# Editing a minibinder against a Flavobacteriaceae beta-barrel protein

How can a small helical protein grip a surface where acidic side chains and glycine-rich loops surround scattered hydrophobic residues? That is the problem posed by this site on an outer membrane protein beta-barrel domain-containing protein from Flavobacteriaceae. However believable, the structures and binding effects described here are computed, not measured.

Target sequence: MSAQDSKGYVGVSIGAAIPQGDLADTAKTGLDLGLINAGYRFNETWGATVNWGATGHALEGTDDGSIGVGYFAVGPMISFGDFDFKPQYAFSSATIDSGGAELDVDMESAWIIGATYNYSLGDNWGLAANLDYFTFTVEDADDSESIMKFSVGVQYKF

Starting binder sequence: SRRRRRSQVEIIFALIRLLKARREAAKENGDDDDDDEAVRRVDEENSEILREAIIEIEAEREA

A model of the two together, with the target as the first chain:
């Protein structure tokens, strides 16, 4: 493997997180922060990706209510030119906060299904535009919740 | 048997929807001059109600 055949990347991202359905009635559009967006490309089509981050949202009808939703997602990455399709399983949990009182919430399951457009800035740097469907089921709940998130990020390629 | 269990998050979200409705009622009932103060007072009350609900649920978890 030569230095010019970089297969890995690591980056960060920031964007909007838009609750869907019933969750939108209680949580406002908020922020998505990708703390580590990483991947490794085995060939031009197949790779693996890991994405660690969180969303944060103010709660409707309150002065100081908020919900944060953390995720650590892993899955394959299927690439078509500059686009990656990233179906991921997510380990996830949430915290609801009001006035310093915190309620921790575990997830029974979570998934992030992502699509990324990659734009190269040169030898070792790139930009990414991400659209993600984040769905999770709270422990003991009948229904799932979902958040659409759109983010942009910078990657170091190696 | 067929018992539906509601998660603590679903209960909190149902509460938040009720608190939102309280806020909207305060907006409709107020005169223009009093709307900001009435809504602000309701938002403060709603935040306290949510905080107390969170505390109660956490106390139940530790029991």

The 63-residue binder meets the target mainly through two helices. Each candidate is compared with the parent, the best design so far, and every edit is on the binder.

## E58L

What does leucine do late in helix 2? The predicted effect is neutral, and the parent stays. E58 only grazes target E102, L103 and D104, and L58 grazes just E102, so the position seems peripheral.

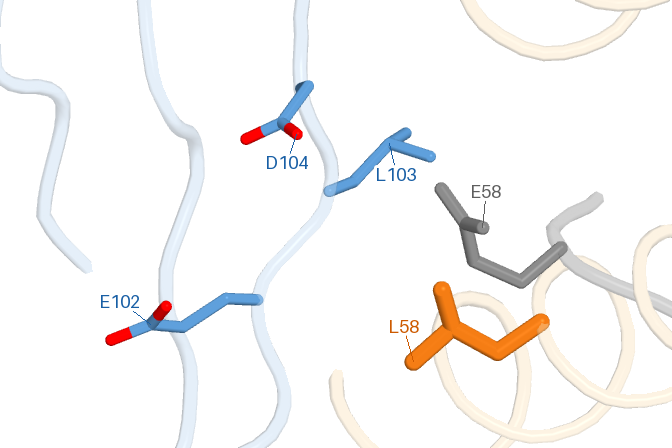
E58L near target E102, L103 and D104, with the old side chain gray, the new one orange and target residues blue. Each close-up shows one of several predicted models, with close polar atoms joined by dashes; the text goes by what most predictions agree on, which may be fewer bonds.

## I16K + L19Q

How do lysine and glutamine fare in helix 1? Their predicted effect is negative. I16 rests against target T26 and L59, while L19 brushes target G61. The candidate has no reliable pose. A charge beside the target's leucine may be costly, but either edit could be responsible.

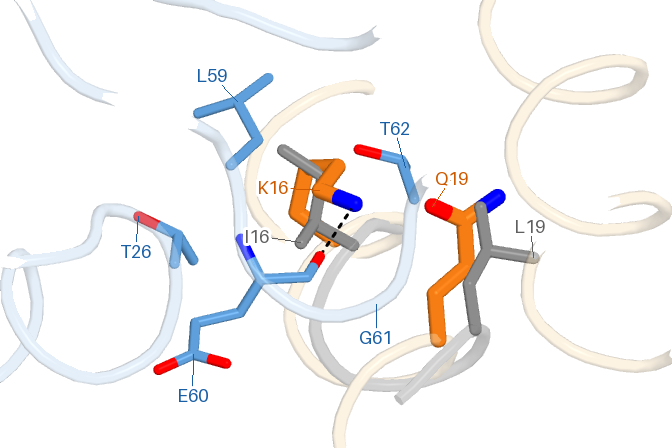
I16K + L19Q near target T26, L59 and G61.

## I16Y

What about tyrosine alone at position 16? This has a negative predicted effect. Isoleucine's packing against target T26 and L59 gives way to an uncertain pose, perhaps because the ring needs more room.

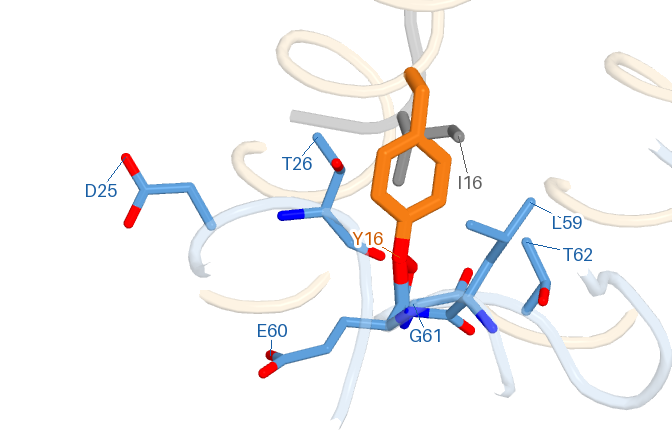
I16Y near target T26, L59 and T62.

## S47Q + I54W

What follows from enlarging two residues in helix 2? The predicted effect is strongly negative. S47 hydrogen-bonds to target D63 and S98, and I54 lies against target I96, A101, E102 and L103. The candidate cannot be placed reliably; crowding at either position is plausible.

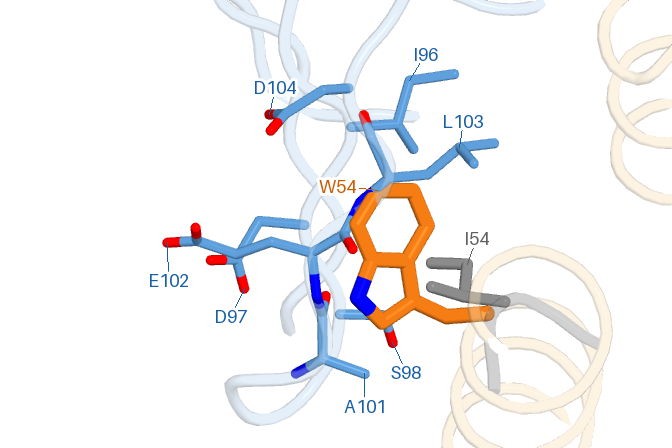
I54W near target I96, A101 and L103, with the candidate laid onto the parent's pose.

## L19A

How does alanine compare with leucine in helix 1? The predicted effect is positive, and this candidate becomes the parent. L19 only skims target G61, whereas A19 sits against it. Glycine has no side chain, so a methyl group may let the helix settle closer to that loop.

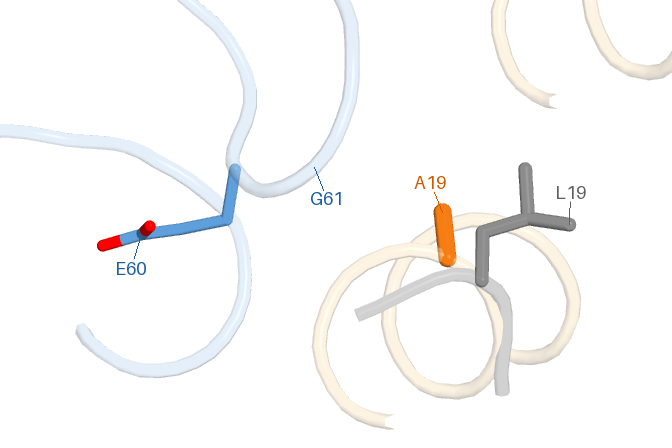
L19A near target E60 and G61.

## I54Q

What happens with glutamine at position 54? The prediction is a large negative effect. No dependable pose replaces the packing of I54 on target I96, A101, E102 and L103. A polar amide probably covers this largely hydrophobic patch poorly.

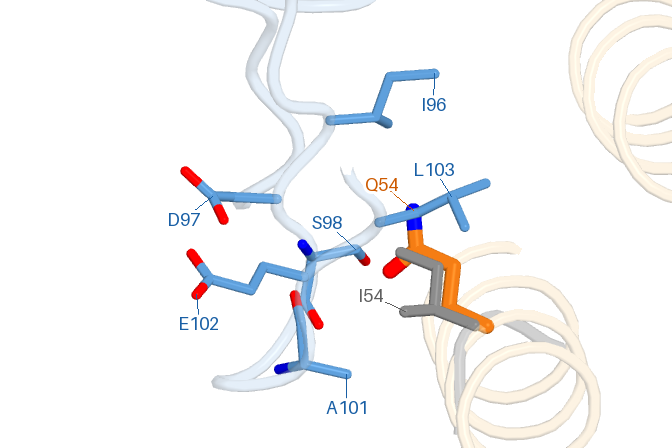
I54Q near target I96, A101 and L103.

## D43H

How does histidine fare in helix 2? Its predicted effect is strongly negative. D43 lies against target T62 and D63, while the candidate's placement is uncertain. The ring may fit this loop badly, though the contacts do not establish why.

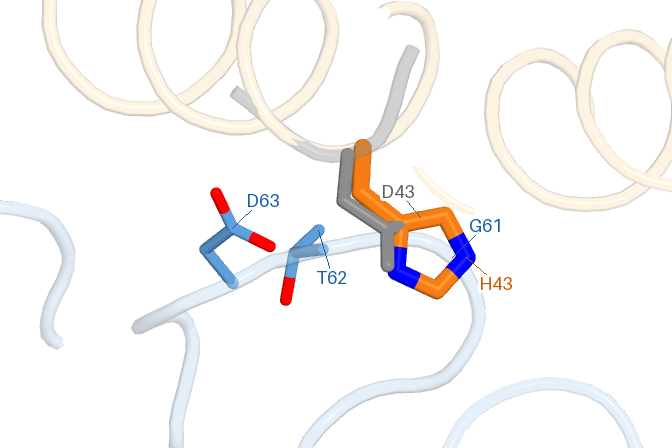
D43H near target G61, T62 and D63.

## L50S

What does serine do midway along helix 2? A large negative effect is predicted. L50 leans on target S98, and with serine no convincing pose emerges. Leucine's bulk probably fills space between the proteins, even though its partner is polar.

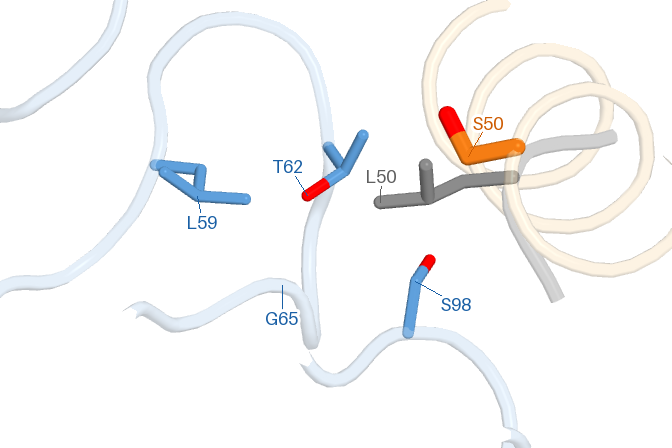
L50S near target L59, T62 and S98.

## K20R + D43E

What comes of two edits that preserve charge? Together they have a strongly positive predicted effect, giving a new parent. R20 keeps lysine's salt bridge to target D25 and its packing on E60, and now packs against D25 too. Position 43 shifts from target T62 and D63 to G61 and T62.

Elsewhere, binder R2 and R23 gain salt bridges to target E139 and E60 respectively, although R23 also nears the like-charged target K28. Longer side chains may reach this acidic surface better, but neither edit can be credited alone.

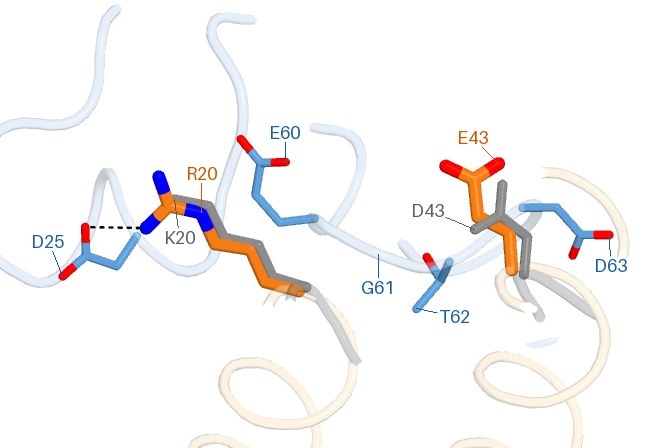
K20R + D43E near target D25, E60, G61 and T62.

## F13W + R51E

What do a larger ring in helix 1 and a charge reversal in helix 2 bring? The predicted effect is negative and large. F13 touches target T26 and I96, while W13 touches L23 and T26. E51 keeps arginine's contacts with target S98 and G99. Losing I96 or adding acid near an acidic surface could each explain the result.

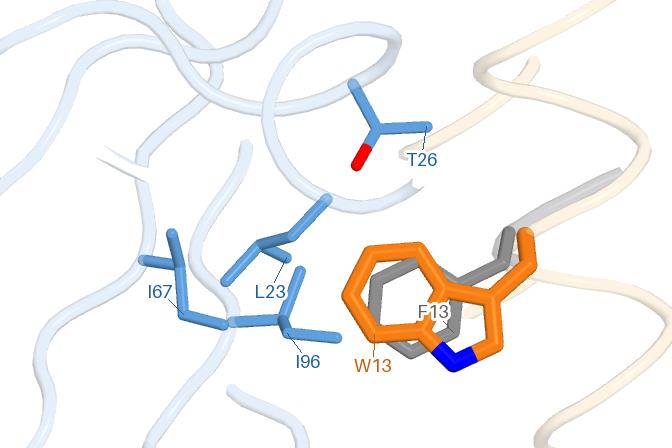
F13W near target L23, T26 and I96.

## R51Q + I54V

How do two shorter side chains fare in helix 2? They have a strongly negative predicted effect. Q51 hydrogen-bonds to target S98 and G99, where arginine packs in the parent. V54 keeps target A101, E102 and L103 but loses I96, as does binder F13. Uncovering I96 may outweigh the new hydrogen bonds, though the lost positive charge could also matter.

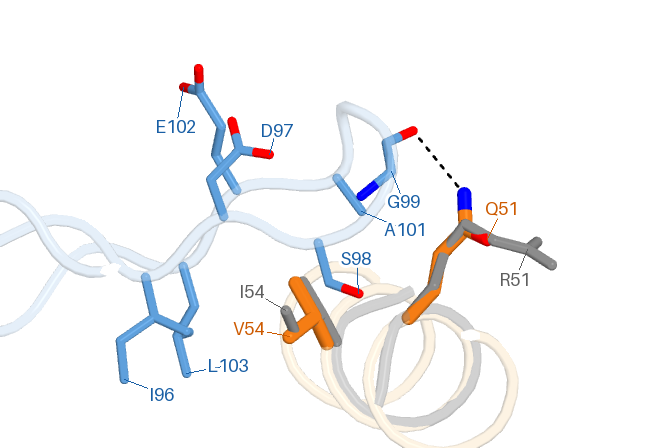
R51Q + I54V near target I96, S98, G99 and L103.

## I16Y

How does this tyrosine behave in the current parent? Here the predicted effect is strongly negative. Y16 retains target T26 and L59 and adds T62, but binder I12 and F13 both lose target I96, and binder R2 loses its salt bridge to E139. The ring may wedge helix 1 away from its other partners.

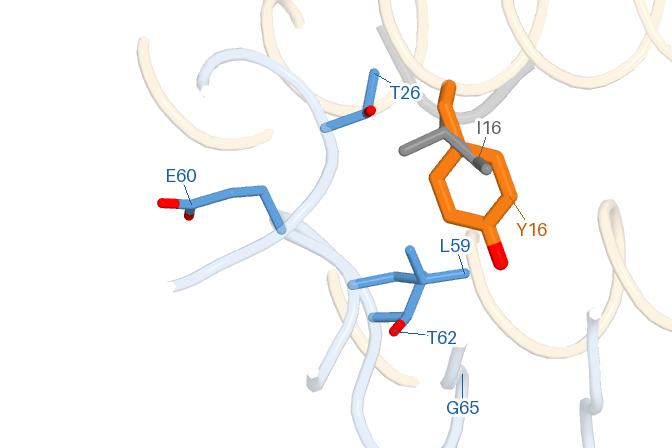
I16Y near target T26, L59 and T62.

## R6K + S47Y

What if a loop arginine becomes lysine and a helix 2 serine becomes tyrosine? The negative effect predicted is large. R6 hydrogen-bonds to the backbone of target D140 and forms a salt bridge with D142. S47 hydrogen-bonds to target D63, D64 and S98. The candidate lacks a trustworthy pose. Like glutamine earlier, tyrosine may be too big for this network, but neither is tested alone.

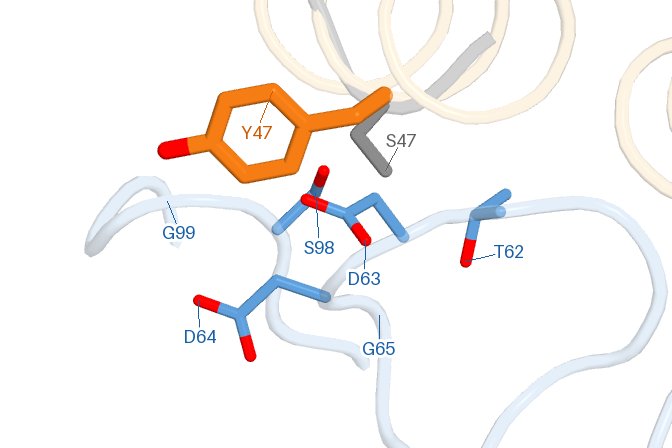
S47Y near target D63, D64 and S98.

## R20N

What does asparagine do at position 20? Its predicted effect is negative. N20 still touches target E60 but loses the salt bridge and packing with D25, and binder R2 and R6 also lose polar contacts. A short, neutral amide apparently cannot replace a long, positive side chain here.

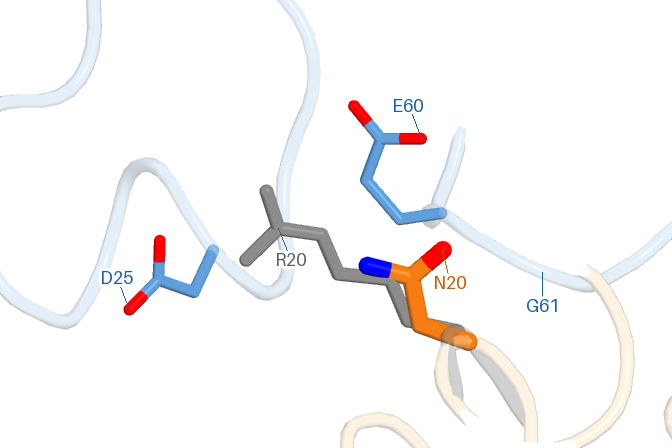
R20N near target D25 and E60.

## V9Y + F13M

What happens when helix 1 gains one ring and loses another? The predicted effect is positive, and both edits pass into the new parent. V9 hardly reaches target V105 and V138, whereas Y9 packs against I96, V138 and E145 and hydrogen-bonds to E145. M13 keeps phenylalanine's partners, target T26 and I96.

Binder E10 gains contacts with target A141 and D142, despite sharing the latter's charge, while binder R2 loses its salt bridges. Tyrosine's ring and hydroxyl seem suited to this mixed patch, but its contribution cannot be separated from methionine's.

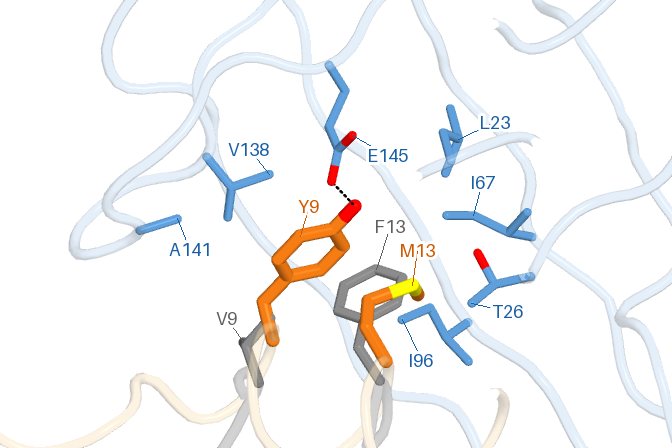
V9Y + F13M near target T26, I96, V138 and E145.

## R20N + L50N

How does an asparagine in each helix fare? The pair's predicted effect is negative. N20 again loses target D25, while N50 keeps leucine's packing on target S98 and adds a hydrogen bond to it. R20N alone is unfavorable in the previous parent, so the share due to L50N is unclear.

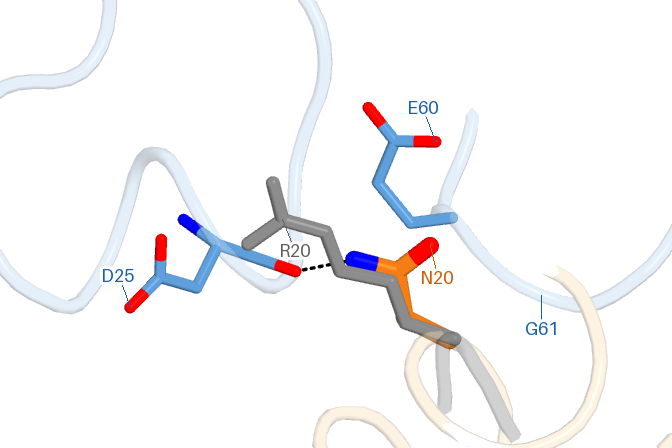
R20N near target D25, E60 and G61.

## E43K + E58Y

What comes of replacing two glutamates in helix 2? A strongly negative effect is predicted. K43 keeps target T62 and D63 but loses G61. Y58 packs on target E102 and L103, which glutamate only grazes, and hydrogen-bonds to the E102 backbone. Meanwhile, binder S47 loses its bond to the backbone of target D64, and binder I55 loses target A101. The helix may shift, but either edit could be the cause.

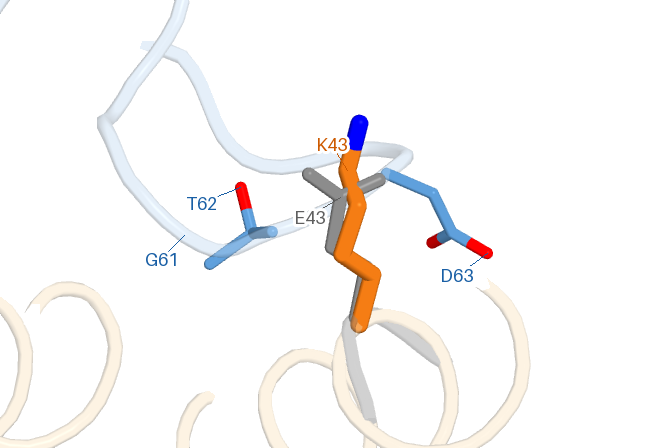
E43K near target G61, T62 and D63.

## I16V

What does valine do at position 16? The predicted effect is neutral, so the parent keeps isoleucine. V16 packs against the same target residues, T26 and L59, suggesting that either compact, branched side chain fits.

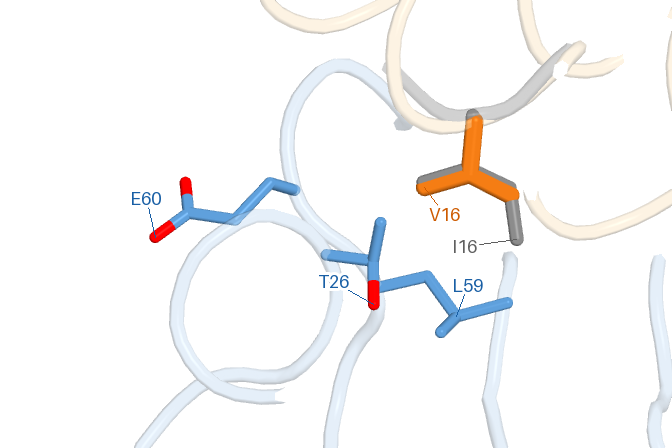
I16V near target T26, L59 and E60.

## The resulting design

The best design carries V9Y + F13M + L19A + K20R + D43E. Its modelled interface is confident, and it is predicted to bind far better than the start.

Final binder sequence: SRRRRRSQYEIIMALIRLARARREAAKENGDDDDDDEAVRRVEEENSEILREAIIEIEAEREA

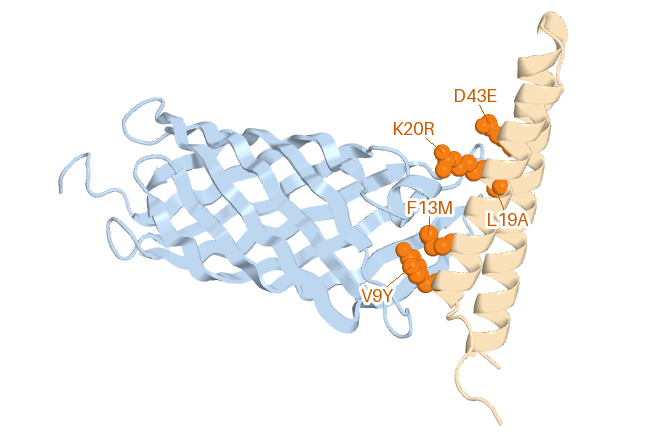
The final complex, with the target pale blue, the binder pale orange and side chains that differ from the start as orange spheres.

## What this target wants from a binder

The predictions favor hydrophobic cover for target I96, supplied by binder Y9, I12, M13 and I54, with Y9 also bonding to target E145. They favor isoleucine or valine at binder position 16, against target T26 and L59, and leucine at 50, against target S98.

Along the target's loops, the favored binder has a small A19 beside G61, glutamate at 43 against G61 to D63, and a compact, hydrogen-bonding S47 beside D63 and D64. Binder R20 and R23 supply positive charge for target D25 and E60. Support for Y9, M13, E43 and S47 comes from paired edits, so their individual roles are less certain.

The clearest things to avoid, by these predictions, are tyrosine at binder position 16, asparagine at 20, histidine at 43, serine at 50 and glutamine at 54. An added contact or hydrogen bond appears to be worth little when it comes at the cost of packing on target I96 or the salt bridge to target D25.